Client: The target is a Cyanovirin-N domain-containing protein from Aspergillus.

Target sequence: MQVPQTIAILALLTSASAHAIRQDDSTEAKADFSKTCDNITVRKGGNHLEAECTKTNGEKMKSSLDLNFCIRHTYGGMEAYADGHFYGNPGCTGCQILKDSPNTLQCVCGTSQVGAFKKATLDLDIMVWNNDGLTECYGHRADSI

Starting binder: MEEEFSRLLQEAYNILTAPFTASQVPEVLRAAGEVMQQLRELIRENAERPLESEDEPTPEDRMEIVDQVEKEFNQKAARILANQ

Every structure and shift in binding here comes from computational prediction rather than measurement.

In the first trial, does D55W+T58W retain, exceed or fall short of the starting design's binding?

Consultant: It is predicted to fall short. In the binder's loop, D55 rests against target K118 and shares a backbone hydrogen bond with target K119, which T58 only grazes. The variant cannot be placed reliably. Two bulky rings may crowd this loop, though neither can be blamed alone. The starting design remains the current lead.

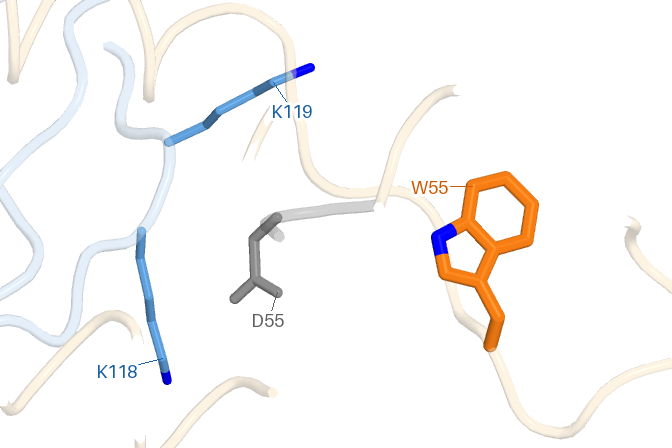
D55W overlaid on the earlier pose near target K118 and K119, with the old side chain gray, the new one orange and target residues blue. These views use one predicted model apiece and draw its polar contacts as dashes; the text counts only contacts that most of the models share.

Client: Is binding lost with E64D+I65G?

Consultant: Yes, predicted binding declines. On binder helix 3, E64 contacts target K44 and G94, while I65 meets target F117. The new pose is uncertain, but glycine removes a hydrophobic side chain and tends to loosen helices, and aspartate shortens the reach of position 64. Neither change is kept.

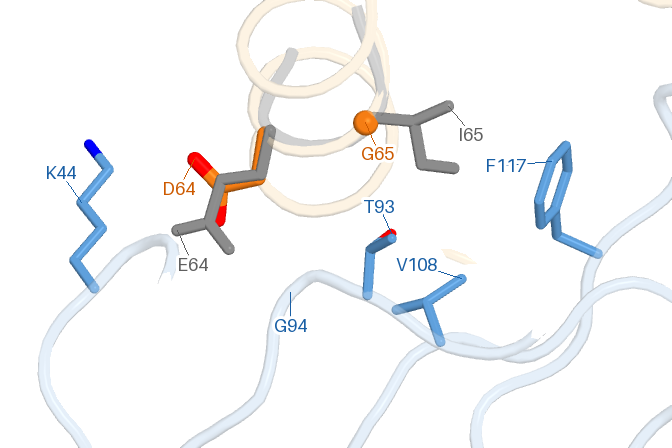
E64D+I65G overlaid on the earlier pose, with target K44, G94, V108 and F117.

Client: Assess whether P57Q+V69L damages binding.

Consultant: It does; modelled binding suffers, so the pair is dropped. The binder's P57 nestles against target V108, F117 and K118, whereas V69 on helix 3 hardly reaches target N89. No dependable pose emerges. Trading a rigid, nonpolar proline for flexible glutamine plausibly costs both loop shape and hydrophobic contact.

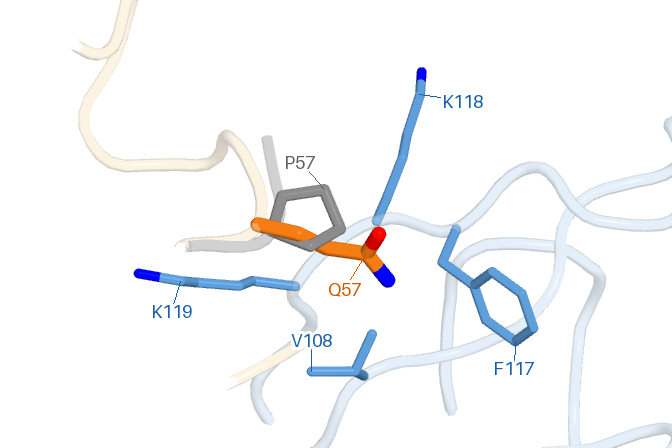
P57Q overlaid on the earlier pose beside target V108, F117 and K118.

Client: Does Q10A+V69F undermine what the current lead does well?

Consultant: No, it builds on it, with a large predicted gain. On binder helix 1, Q10 lies against target V114; alanine only brushes V114 and G115. The binder's F69 now sits against target N89, and its Y13 picks up target P90. The larger ring may fill space that valine leaves empty, but the two changes share the credit. This becomes the current lead.

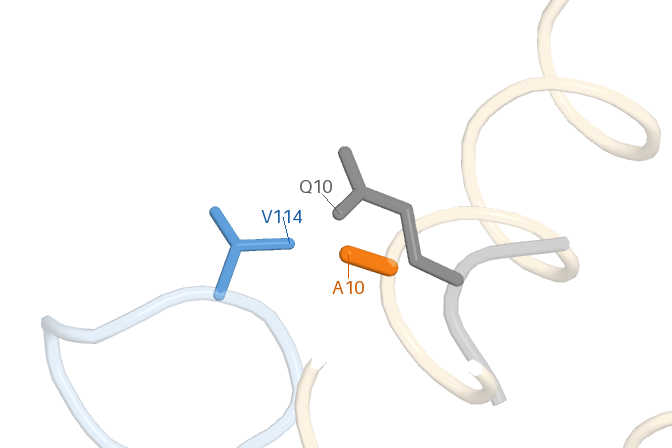
Q10A beside target V114.

Client: Does L9A+E64A match, beat or trail the current lead?

Consultant: It beats it in the predictions, and both changes carry forward. Binder L9 touches target G115 and F117, while A9 keeps only G115. A64 gives up target K44 and just skims T93 and G94. Elsewhere, binder F5 gains contact with target F117, and binder S6 eases off target G115. The contacts don't readily explain the gain; perhaps smaller side chains let the helices settle better.

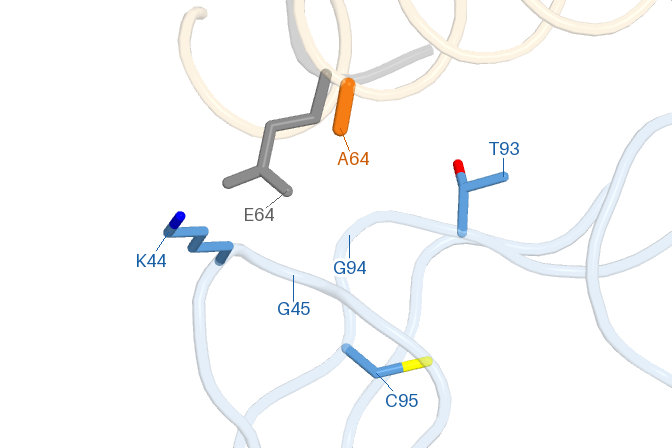
E64A with target K44, T93 and G94.

Client: Does E54P+I65Q cost any binding?

Consultant: Yes, predicted binding falls sharply, and the current lead stands. Binder E54 only grazes target K119, but I65 by now contacts both V108 and F117 on the target's strands. With no trustworthy pose, I can only infer that a polar amide suits this hydrophobic patch poorly. Proline could also distort the binder's loop.

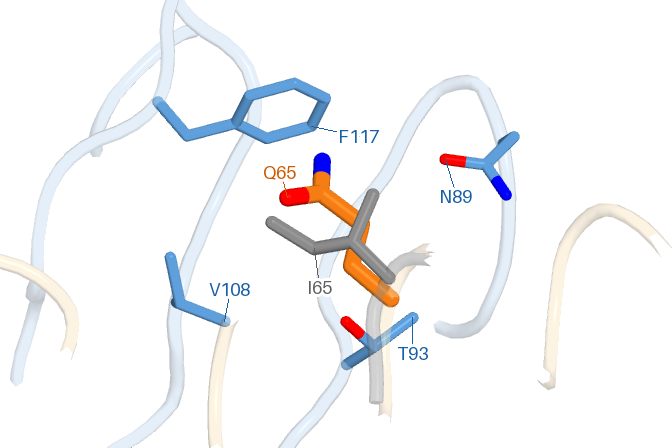
I65Q overlaid on the earlier pose among target N89, T93, V108 and F117.

Client: Is P57V+D61Y damaging to binding?

Consultant: It is; computed binding suffers badly, so neither stays. Binder V57 keeps target V108 but loses F117 and K118. On helix 3, D61 touches only target V108, while tyrosine adds G94, Q96, Q106 and K119, hydrogen bonding to both glutamines. The backbone bond from binder D55 to target K119 disappears, and binder E54 bonds there instead. The added contacts apparently cannot make up for a disturbed loop.

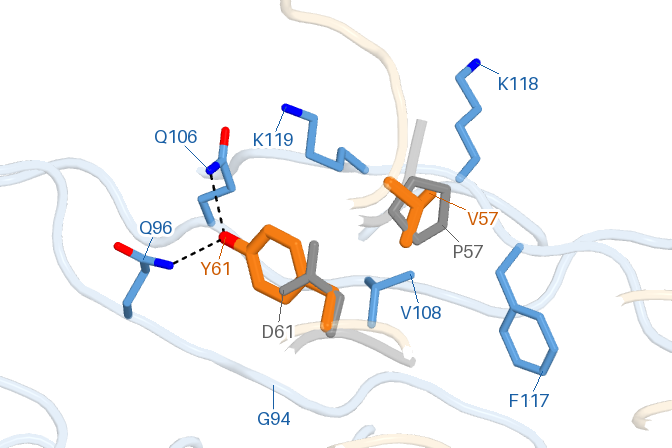
P57V+D61Y with target Q96, Q106, V108, F117, K118 and K119.

Client: Would I65V+Q68I undercut the current lead?

Consultant: Yes, it undercuts predicted binding severely and is set aside. Binder I65 covers target V108 and F117, and Q68, a helical turn along, meets target Y87, G88 and T93. Neither replacement holds a steady contact, and the binder shifts position. Valine may be too short, and branched, nonpolar isoleucine may fit the target's loop less well than glutamine.

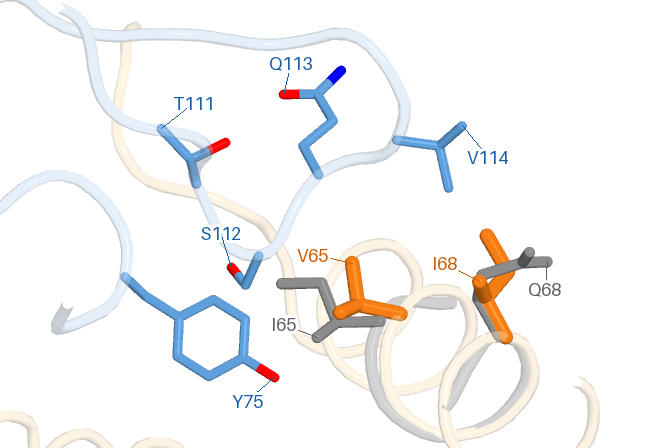
I65V+Q68I with the old binder overlaid on the new pose, near target Y75, T111, S112, Q113 and V114.

Client: Determine whether S6R+A9Q retains, exceeds or falls short of the current lead's binding.

Consultant: It is expected to fall far short, and is not kept. Binder S6 hydrogen bonds to the backbone of target G115, and A9 lies against that same glycine. The variant has no clear placement. Because glycine lets a helix approach closely, two long side chains may have too little room.

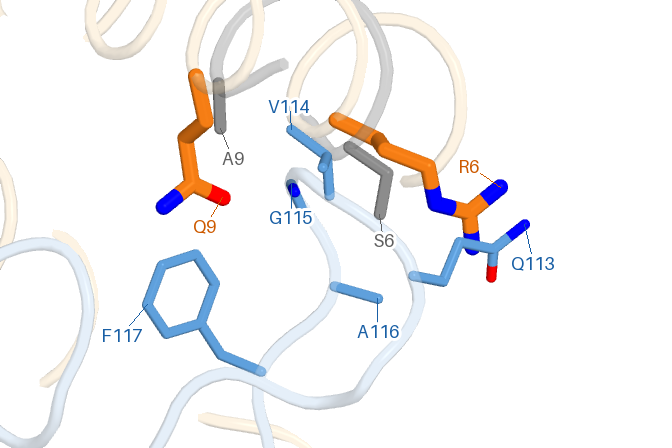
S6R+A9Q beside target residues Q113 through F117.

Client: Is binding lost with A9T+E54N?

Consultant: No, it's preserved in the model. Where binder A9 simply touches target G115, threonine hydrogen bonds to its backbone and reaches target F117. Binder S6 also closes on G115, but A10 and Y13 lose target V114. Binder position 54 stays at the fringe of target K119. Gains and losses seem to cancel, and the current lead is unchanged.

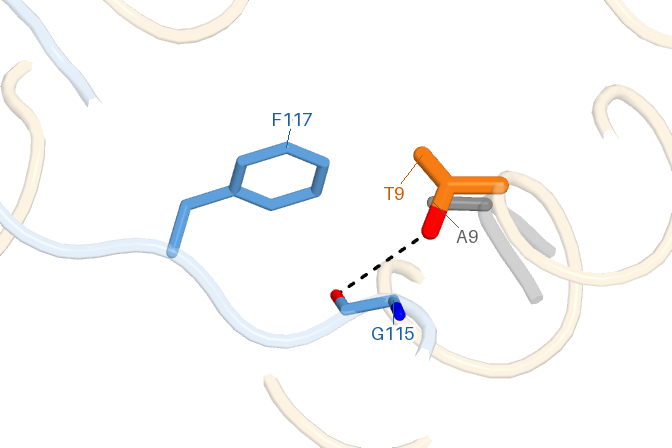
A9T with target G115 and F117.

Client: Assess whether S6Y+Q68V harms binding.

Consultant: It does; predicted binding weakens. Binder Y6 spreads over target Q113, V114 and G115 but gives up serine's hydrogen bond. V68 keeps target Y87 and T93 while losing G88. Those losses may outweigh a new hydrogen bond from binder E72 to target N89. Both changes are left behind.

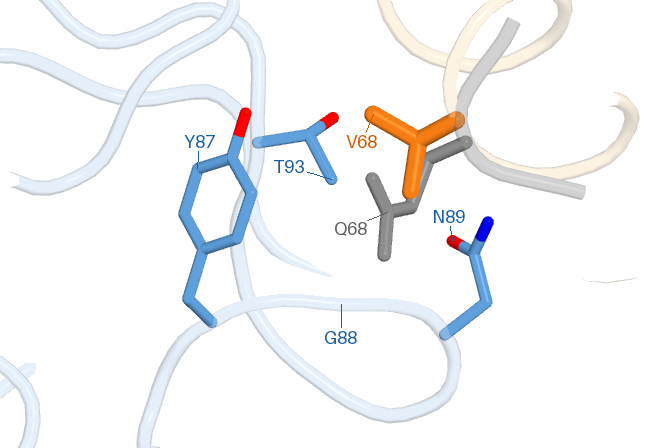
Q68V with target Y87, G88, N89 and T93.

Client: Does D61E+Q68N undermine the current lead's strengths?

Consultant: Yes, modelled binding drops steeply, so the pair is discarded. Binder E61 keeps target V108 and adds a hydrogen bond to Q106 and a salt bridge to K119. Binder N68, however, retains only target T93, losing Y87 and G88. Asparagine is one carbon shorter than glutamine, which suggests reach matters at 68, although E61 could carry a cost of its own.

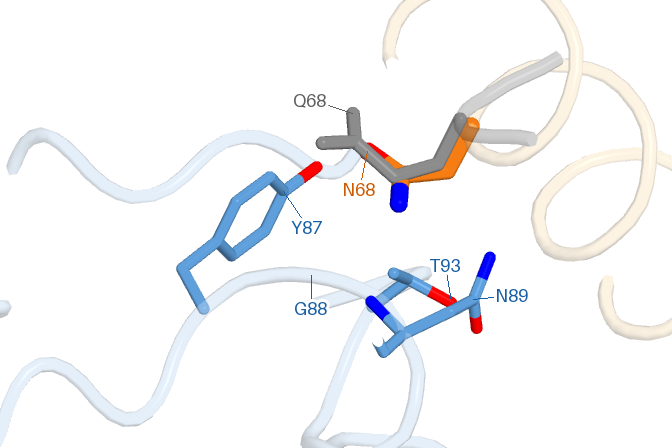
Q68N beside target Y87, G88, N89 and T93.

Client: Does A10L+D55E equal, surpass or lag the current lead?

Consultant: It about equals it in predicted binding and doesn't replace it. Binder L10 contacts target V114, as alanine does in the current lead. E55 keeps the backbone bond to target K119 and adds a salt bridge with K118, while binder S6 settles against target G115. Exposed salt bridges often yield little because water competes for the charges, which may apply here.

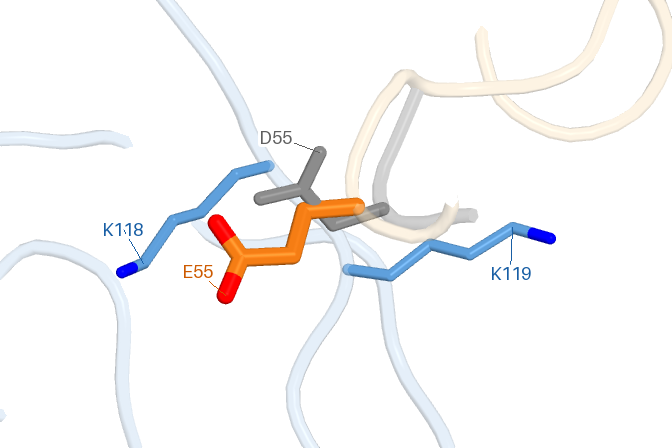
D55E with target K118 and K119.

Client: Is any binding lost with I65Y+Q68N?

Consultant: Yes, a great deal by prediction, and the current lead stays. Binder I65 fits against target V108 and F117, and Q68 spans target Y87, G88 and T93; the variant's contacts are too uncertain to describe. Tyrosine may be oversized for that patch, but Q68N also appears in an earlier large loss, so either could be responsible.

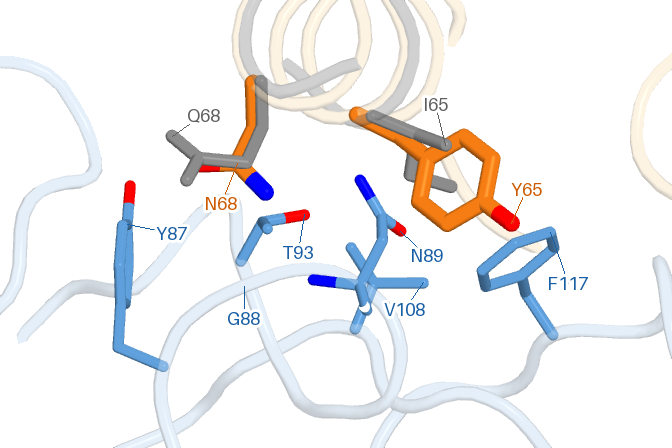
I65Y+Q68N overlaid on the earlier pose, with target Y87, G88, T93, V108 and F117.

Client: Would S6A+E54R damage binding?

Consultant: It wouldn't; computed binding is stable, leaving the current lead in place. Binder A6 replaces the hydrogen bond to target G115 with simple contact, so small size may matter more there than the hydroxyl. Binder position 54 still scarcely meets target K119, which fits its apparent tolerance of a reversed charge.

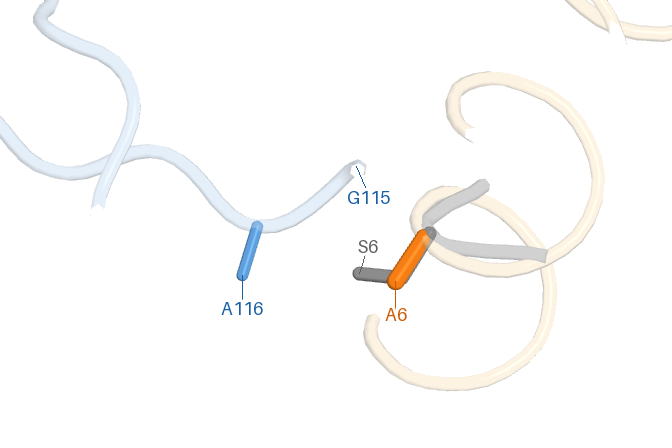
S6A beside target G115 and A116.

Client: Does M36Y+D55T undermine what the current lead already achieves?

Consultant: No, it improves on its predicted binding, and both changes are kept. Position 36 on binder helix 2 has no lasting target contact before or after, and T55 keeps the backbone bond to target K119. Binder F69 gains target F117 and E72 gains target G88, while binder F5 and Q68 lose target F117 and Y87, respectively. The changed residues' own contacts don't explain the result; a subtle repositioning might.

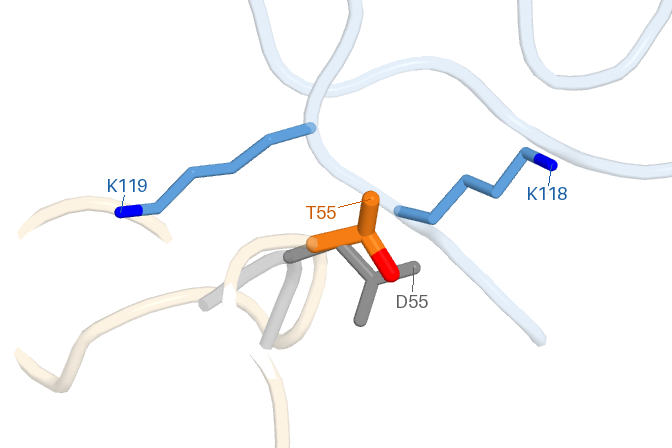
D55T with target K118 and K119.

Client: Which design is best overall?

Consultant: The one carrying L9A+Q10A+M36Y+D55T+E64A+V69F. It is predicted to bind far better than the start, with a confidently modelled interface.

Its sequence: MEEEFSRLAAEAYNILTAPFTASQVPEVLRAAGEVYQQLRELIRENAERPLESETEPTPEDRMAIVDQFEKEFNQKAARILANQ

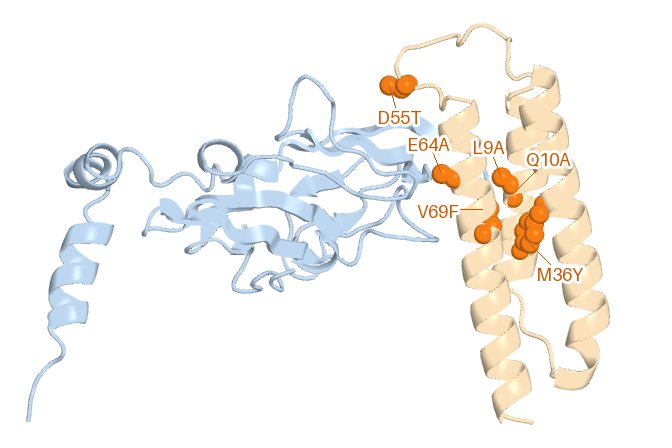
The whole final complex, with the target pale blue, the binder pale orange and side chains that differ from the start as orange spheres.

Client: What does this target want from a binder?

Consultant: The predictions favor compact hydrophobic cover for target V108 and F117, supplied by binder P57 and I65, with D61 alongside and an aromatic F69 bridging target F117 and N89. Along the target loop from G88 to T93, they favor the long polar side chains of binder Q68 and E72, plus the ring of Y13.

Facing target G115, small residues do best: serine or alanine at binder position 6, and alanine or threonine at 9. Position 10 accepts alanine or leucine against target V114. Position 55 holds target K119 through its backbone, with aspartate, glutamate or threonine, and 64 needs no more than alanine.

Because the changes come in pairs, these individual preferences are inferences. Still, the predictions argue against replacing binder P57 or I65, shortening Q68, or adding bulk at 6 or tryptophans in the loop. They favor preserving those close fits over collecting extra hydrogen bonds and salt bridges at their expense.